The target was a bacterial phosphotyrosine protein phosphatase I domain-containing protein.

Target sequence: MTTRTSADSKLLLFVCTGNFYRSRHAEALFNWHAERHGLAARAFSRGLLTSLVADEPTLLSRDTERRLGELGIPLHHTGAAPTQLRKEDLARAHRTIALKRDEHHAMMRQSHPEWADRIEYWTVHDIDFLEPAHALPQIEARVLELVREFGGPA

Starting binder sequence: SRLFKRILLKMEFLIKIHKEYGEEGPNSPEAKEIRKETENSIKDLISYIAKNPEKFKEYLKEEAKKQ

Computed backbone of the complex, before any changes:
């Protein structure tokens, strides 16, 4: 039984607003591919405003759960619950990607101004958890590009 | 119904950011950038509501019952 050590792996941080939907999807998809293809990278995810989803009846979006199930990706590739972004997360990550610039850059400037211009931002056109049929495939395509960057299949 | 609640809460937070940075300095490049970004994000949320008027109407009916 062999596992890769964390000292040899790059650590990716995916950020969205609630850490309930989009960033959990990105995290699970990346980690599944990383494990499957032996990549020297792993991901985790955080939210800029997890209070937004504090009263949700589930700890993960049912749209995310459904889509991961359709893809055959086990839920253990993402964390158990929405988790608020902290400075320590930003400092430990080798790369940080916020999934929707026009929403997240302003939030980053408000809560973590020293990092707001030091991280990467994606653009996802549809609002988040409201149109999963549009948002999740865009996220999936971007995550697969990252998988290729770390040596995964084309 | 929880969907529109989350939309409205996100809009409220984005409006707060917009006011904090939009009122502080009209000539500041940073303030202008934040105002533009928050305006775009708010516009996307409003567009979703406008494209889904019957669902939003049902949300409002449900909220009225709680009062």
């Amino acid at each position: 039984m062999t596992t890769r050590t964390s000292a040899d792996s790059k650590l990716l941080l995916f950020v969205c607003t609630g850490n309930f939907y989009r960033s959990r999807h990105a995290e699970a998809l990346f980690n599944w591919h990383a494990e499957r293809h032996g990549l020297a990278a792993r991901a985790f995810s955080r939210g800029l405003l997890t209070s937004l989803v504090a009263d949700e009846p589930t700890l993960l979006s049912r749209d995310t759960e459904r889509r991961l199930g359709e893809l055959g990706i086990p839920l253990h590739h993402t964390g158990a619950a929405p988790t608020q972004l902290r400075k320590e997360d930003l400092a430990r990550a080798h790369r940080t990607i916020a999934l929707k610039r026009d929403e997240h850059h302003a939030m980053m400037r408000q809560s973590h101004p020293e990092w707001a211009d030091r991280i990467e931002y994606w653009t996802v056109h549809d609002i988040d958890f409201l149109e999963p049929a549009h948002a999740l495939p865009q996220i999936e395509a971007r995550v697969l590009e990252l998988v290729r960057e770390f040596g995964g299949p084309a | 119904s929880r969907l529109f609640k989350r939309i409205l809460l996100k809009m409220e937070f984005l409006i707060k950011i917009h006011k904090e940075y939009g009122e502080e300095g009209p000539n500041s490049p940073e303030a202008k950038e934040i105002r533009k970004e928050t305006e775009n994000s708010i516009k996307d949320l409003i567009s979703y509501i406008a494209k889904n008027p019957e669902k939003f109407k049902e949300y409002l009916k449900e909220e009225a019952k709680k009062q």

All structures and outcomes here were computed rather than measured, with each sequence change judged by how well a predicted interface scored.

## Step 1: I17W

The binder replacement I17W was predicted to impair binding relative to the reference, the best design so far, which at this point was the starting sequence. I17, on the binder's first helix, had rested against A106, M107 and Q110 of a target helix. The tryptophan variant could not be placed reliably, perhaps because the broad indole ring needed more room than this patch offered.

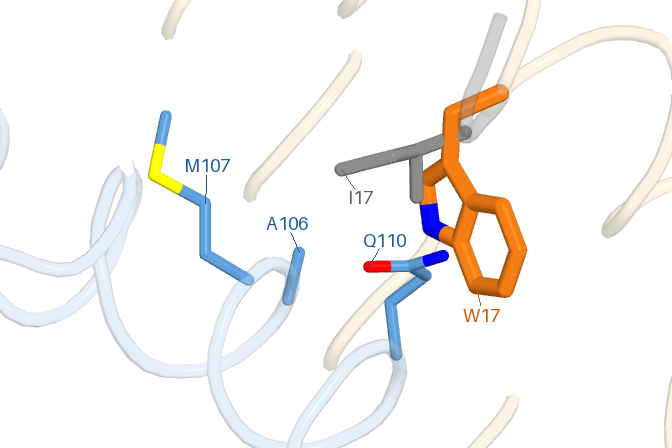
I17W overlaid on the earlier pose beside target A106, M107 and Q110, with the old side chain gray, the new one orange and target residues blue. Here and below, any dashes link polar atoms that lie close in one sampled model; the text counts only contacts that most of the models share.

## Step 2: K10W

K10W, also on the first helix, was inferior by the score. The lysine had touched target T17, L52 and E103, forming a salt bridge with E103 despite the nearby positive charge of target R22. No dependable pose emerged with tryptophan, which could neither pair with the glutamate nor bend as lysine does.

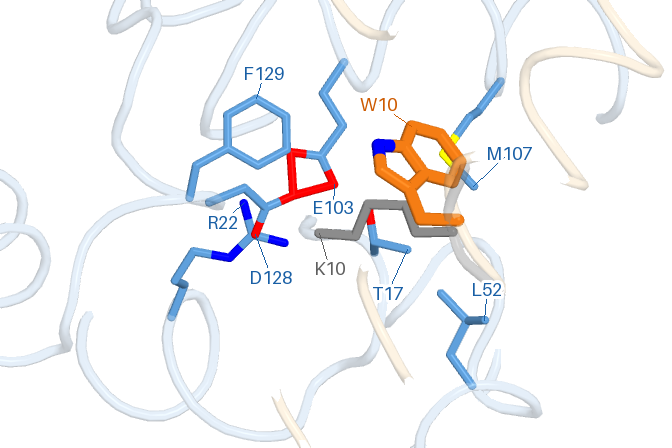
K10W with target T17, R22, L52 and E103.

## Step 3: E30Y

On the binder's second helix, E30Y was predicted to be severely damaging. E30 had made no consistent contact with the target, yet the variant's placement became uncertain. The contacts did not explain the loss, although a glutamate near the beginning of a helix can help stabilize it.

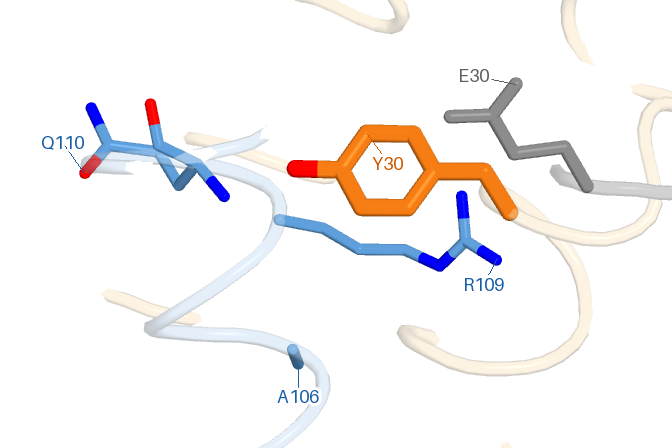
E30Y overlaid on the earlier pose near target A106, R109 and Q110.

## Step 4: E30Q, E33D and S41D

Together, E30Q, E33D and S41D were far inferior by the score, and no trustworthy pose resulted. Of these second-helix residues, E33 had formed a salt bridge with target R101, S41 had lain against target E103, and E30 had lacked a regular partner. Shortening residue 33 may have strained its bridge, and an aspartate at 41 may have been repelled by E103, but the effects could not be separated.

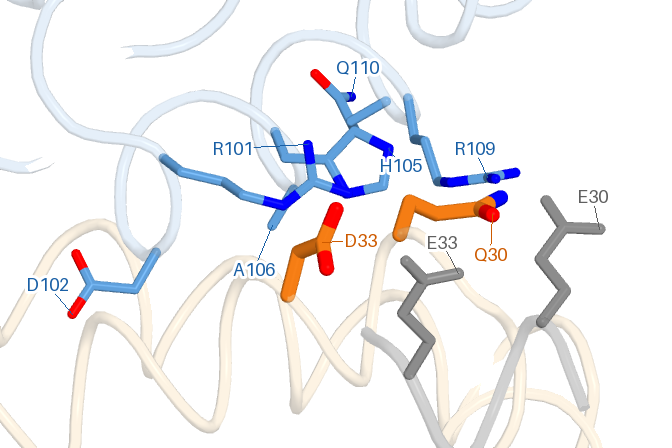
E33D and E30Q overlaid on the earlier pose near target R101, H105 and R109.

## Step 5: L3M

L3M was predicted to impair binding greatly. L3, at the start of the first helix, had leaned on target L130, and the methionine variant found no reliable position on the target. Both side chains are hydrophobic, so the branched, less flexible shape of leucine may have been what mattered.

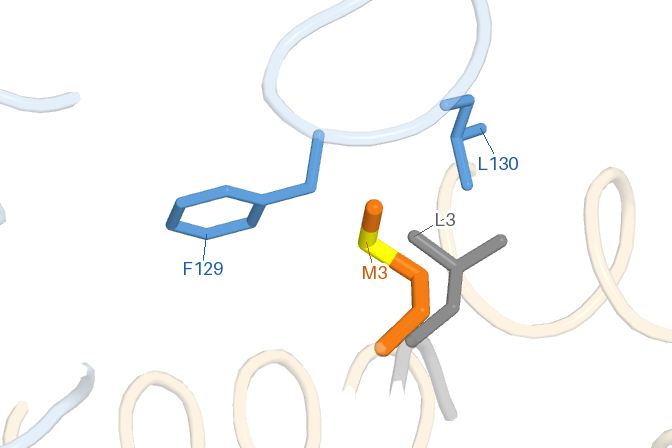
L3M with target F129 and L130.

## Step 6: E37D

E37D was predicted to be tolerated, scoring about level with the reference, which stayed in place. On the second helix, E37 had formed a salt bridge with target R101, touched D102 and H105, and hydrogen-bonded to H105.

The shorter aspartate lost the bridge and sat near the like charge of D102, but kept the contact with D102 and the hydrogen bond to H105. Meanwhile, binder S41 gained hydrogen bonds to the backbone of target D102 and E103, which may have offset the loss.

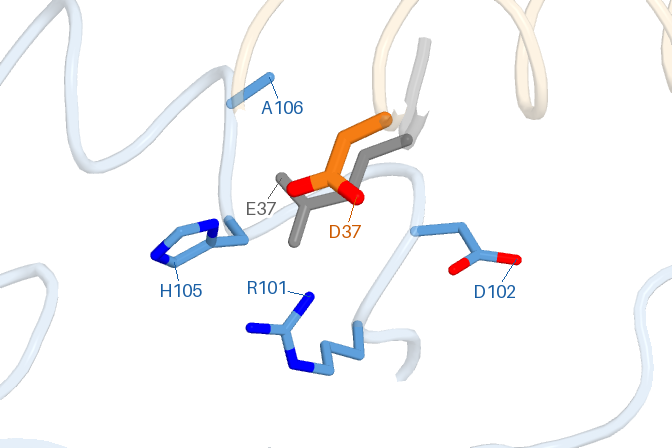
E37D with target R101, D102 and H105.

## Step 7: L9R, L14V and E37A

The combination of L9R, L14V and E37A was predicted to be highly damaging. On the first helix, L9 had packed against target L52, while L14 had only grazed target E103 and M107. The variant put a charge at a hydrophobic contact, shrank residue 14, and removed the carboxylate with which E37 had engaged target R101 and H105. Any of these could have contributed to its poorly defined pose.

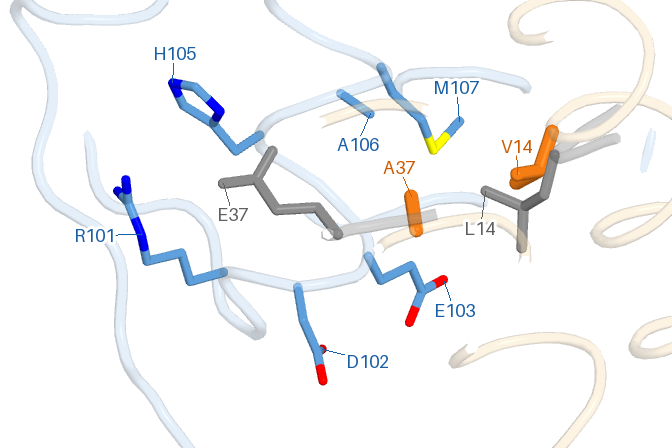
E37A and L14V with target R101, E103, H105 and M107.

## Step 8: K10E, E37Q and L45F

K10E, E37Q and L45F together proved far inferior by the score and gave no convincing complex. Reversing the charge at binder position 10 would have set an acid against target E103, its former salt-bridge partner. Glutamine at 37 could still form hydrogen bonds but lacked a charge for target R101, and phenylalanine added bulk where L45 had just brushed target I127. The charge reversal was a plausible cause, though it was not isolated.

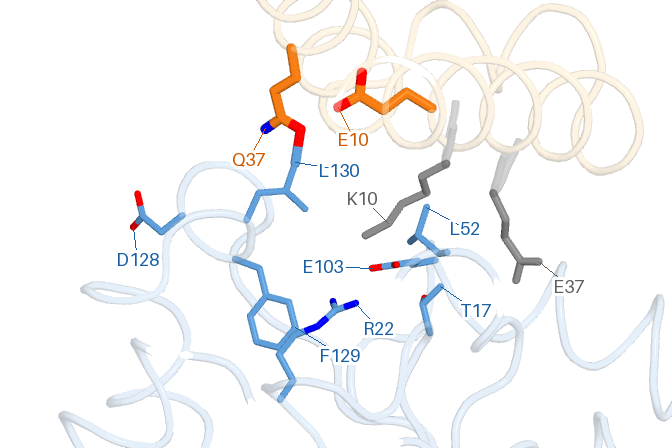
K10E and E37Q with target T17, R22, L52 and E103.

## Step 9: L3M, R6K and Y48H

Combining L3M, R6K and Y48H was predicted to impair binding sharply, leaving the pose unresolved. In the reference, binder L3 had touched target L130, R6 had paired with target E56 and rested on F129, and Y48 had lain against target L130 and E131. All three replacements thus altered residues facing one target segment. Since L3M alone had already been very damaging, little could be learned about the other two.

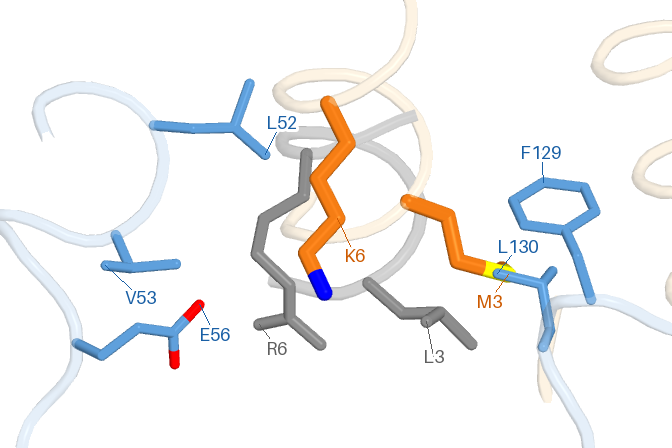
R6K and L3M with target E56, F129 and L130.

## Step 10: E33Y

E33Y was predicted to be strongly damaging. Binder E33 had formed a salt bridge with target R101, which a neutral tyrosine could not reproduce, and the variant had no well-defined placement. Together with step 4, this suggested that both the charge and the reach of glutamate might matter here.

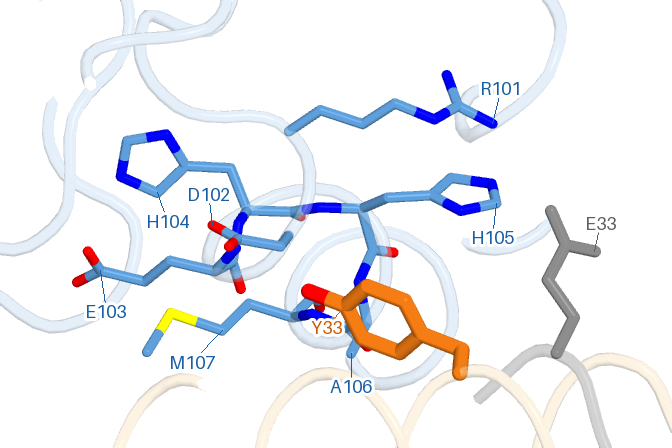
E33Y overlaid on the earlier pose near target R101, D102 and H105.

## Step 11: S41T

S41T was far inferior by the score. The small serine on the second helix had sat against target E103, and with threonine the binder could not be positioned with any certainty. Threonine keeps the hydroxyl but adds a methyl branch close to the backbone, which may have crowded the contact or suited the helix less well.

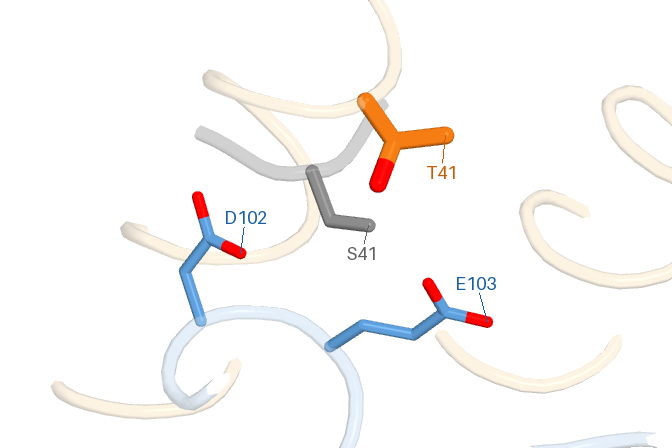
S41T overlaid on the earlier pose beside target D102 and E103.

## Step 12: F13Y

F13Y was predicted to improve binding greatly, and the variant became the reference. On the first helix, tyrosine packed against target L49 and M107 just as phenylalanine had. Elsewhere, binder R6 gained a contact with target F20, and binder K55 formed a salt bridge with target E131.

The ring preserved the hydrophobic packing, while the added hydroxyl may have suited a partly exposed position. No new hydrogen bond was seen for it, however, so the local contacts did not explain the size of the gain.

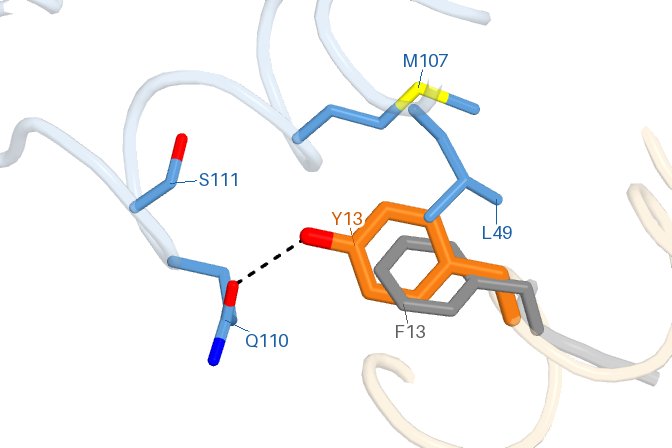
F13Y with target L49, M107, Q110 and S111.

## Step 13: E54D

E54D was predicted to be neutral, so the F13Y design remained the reference. Position 54, on the binder's third helix, made no lasting target contact with either side chain. Shortening an acid away from the interface, with its charge preserved, apparently mattered little.

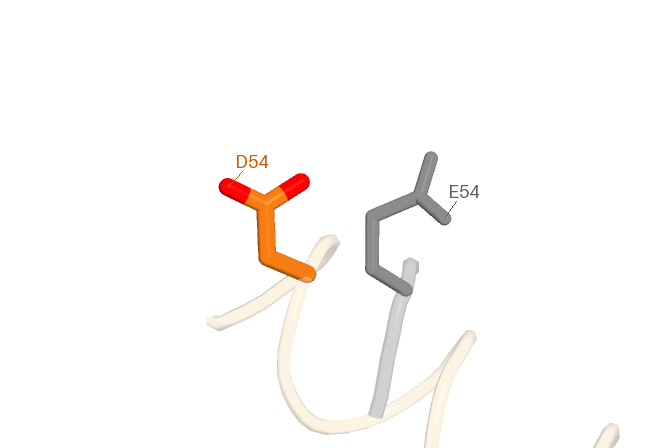
E54D, with no target residue close enough to be drawn.

## Step 14: H18R

H18R was predicted to impair binding severely. H18, on the first helix, had no regular partner on the target, yet the arginine variant yielded no credible pose. The contacts offered no explanation.

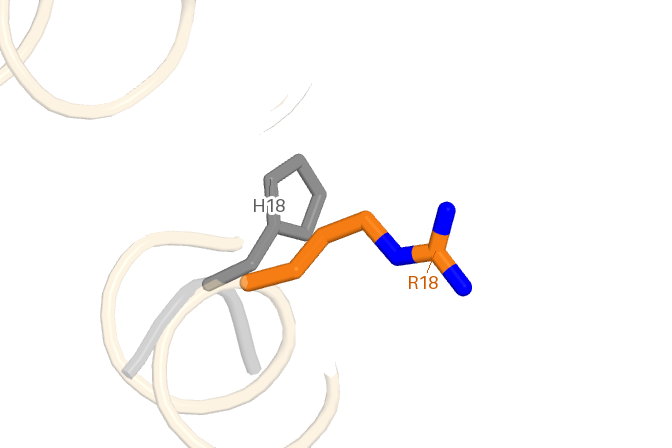
H18R overlaid on the earlier pose, with no target residue within drawing range.

## Step 15: I7M, H18R and K32E

The set I7M, H18R and K32E was superior by the score, and all three were carried forward with F13Y as the new reference. On the first helix, M7 reached target L130, whereas I7 had made no steady contact. Positions 18 and 32 stayed clear of the target before and after. Binder L3 gained a contact with target P132 and S41 with target D102, while binder E37 came near the like charge of D102 and the bridge from binder K55 to target E131 disappeared.

The longer reach of methionine offered a plausible benefit, but no variant isolated it. H18R had been very damaging without its two companions, so its effect evidently depended on the surrounding sequence.

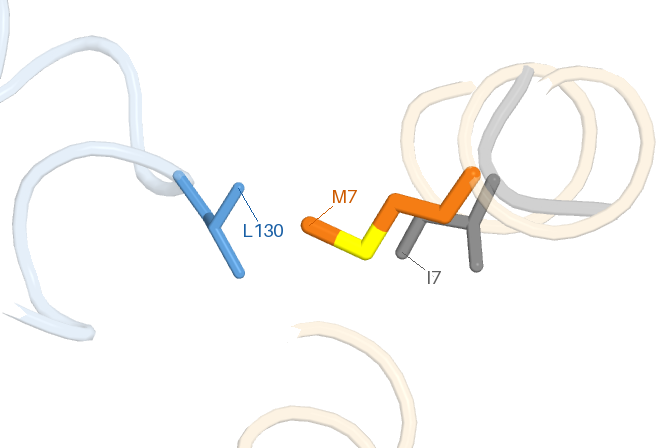
I7M with target L130.

## Step 16: E30K, S41D and D44N

E30K, S41D and D44N were together predicted to be heavily damaging. Binder E30, which by now rested against target R109, became a lysine close to that positive charge. Residue 41 left target D102 and only skimmed F129. At 44, the salt bridge with target K100 gave way to hydrogen bonds with the side chain and backbone of target D126, and packing against F129 and L130.

Binder L3 lost target P132, and I34 lost H105 and A106. New contacts from binder R6 to target E56, and from K10 to T17 and L52, did not compensate. The second helix appeared to have shifted, perhaps because three charge changes spoiled its match to the target.

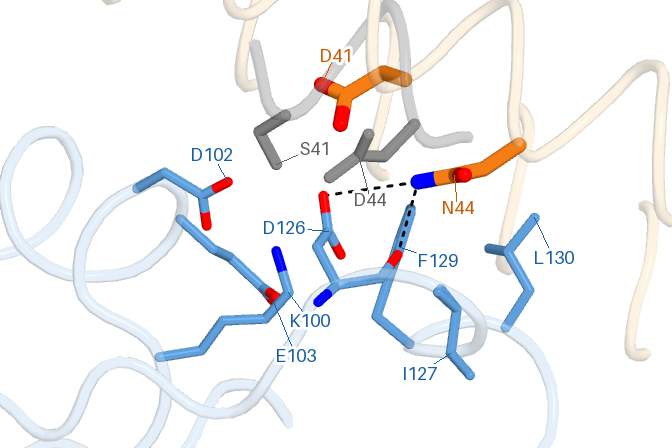
D44N and S41D with target K100, D102, D126, F129 and L130.

## Step 17: M11K

M11K was far inferior by the score. Neither side chain at this first-helix position touched the target consistently, but binder L3 lost its contact with target P132, and S41 its contact with target D102. The effect was presumably indirect: methionine may have supported packing within the binder that a charged lysine disturbed.

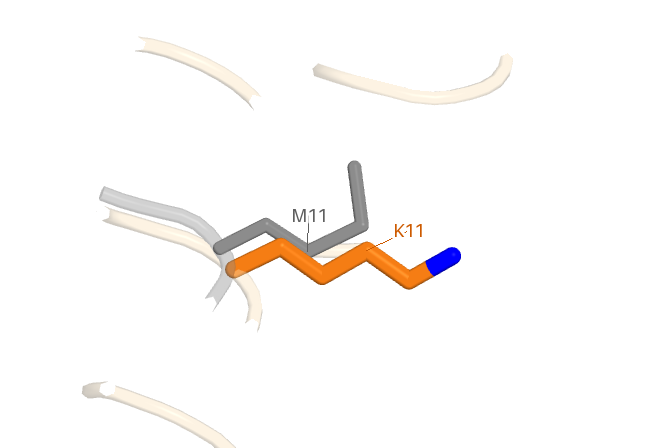
M11K, with no target residue near enough to appear.

## Step 18: I34L, T38S and Y48F

I34L, T38S and Y48F, all on the second helix, were jointly predicted to impair binding by a wide margin. Each kept its target partners: residue 34 lay against H105, A106 and R109, residue 38 grazed D102 and A106, and residue 48 met I127, L130 and E131. Binder D44 newly touched target D126, bringing two acids together. That repulsion may have contributed, but the contacts did not account well for so large a loss or single out a replacement.

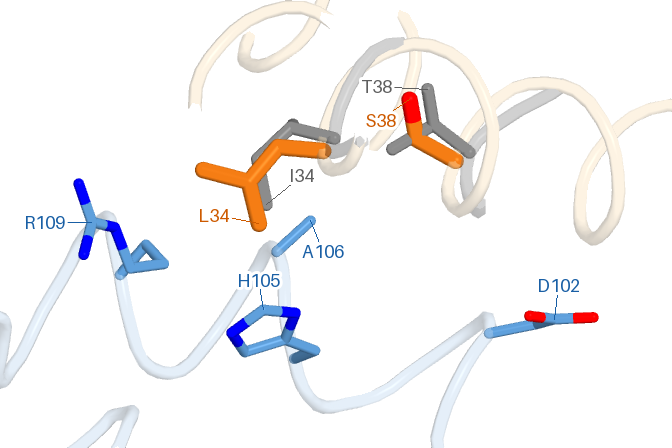
I34L and T38S with target D102, H105, A106 and R109.

## What the predictions favored

The best design came from step 15 and carried I7M, F13Y, H18R and K32E. It was far superior to the start by the score, and its interface was modelled with confidence.

Final binder sequence: SRLFKRMLLKMEYLIKIRKEYGEEGPNSPEAEEIRKETENSIKDLISYIAKNPEKFKEYLKEEAKKQ

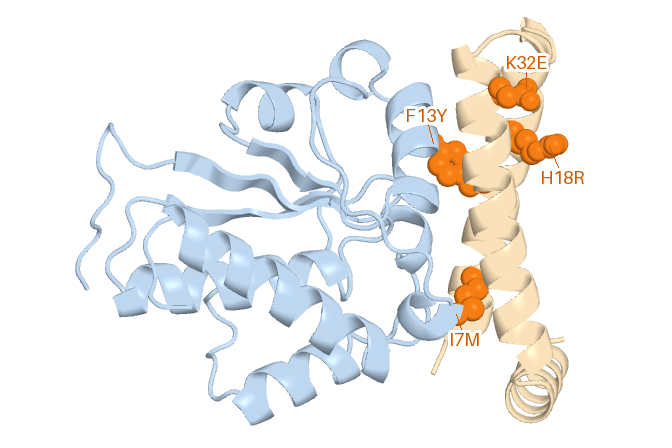
The final complex, with the target pale blue, the binder pale orange and the side chains that differ from the start shown as orange spheres.

The predictions favored two binder helices presenting closely fitted hydrophobic side chains. Y13, L14 and I17 gathered around target M107, with tyrosine strongly preferred to phenylalanine at 13 and isoleucine to tryptophan at 17. L9 met target L52, and I34 met H105, A106 and R109. M7, L45 and Y48 covered target L130, while L3, favored over methionine, lay against P132.

Complementary charges accompanied this packing. The binder's basic R2 and K5 paired with target D55, R6 with E56, and K10 with E103. Its acidic E33 and E37 paired with target R101, and D44 with K100, although aspartate was tolerated at 37. The scores also favored a small serine at 41 and glutamate at 30, near target R109.

The predictions argued against large aromatic rings at binder positions 10, 17, 30 and 33, branching at 41, and lysine at 11. Like charges facing each other appeared risky, though that evidence came from combined replacements. Even conservative replacements, or those away from the interface, could be predicted to impair binding, so each needed judging in the sequence that would carry it.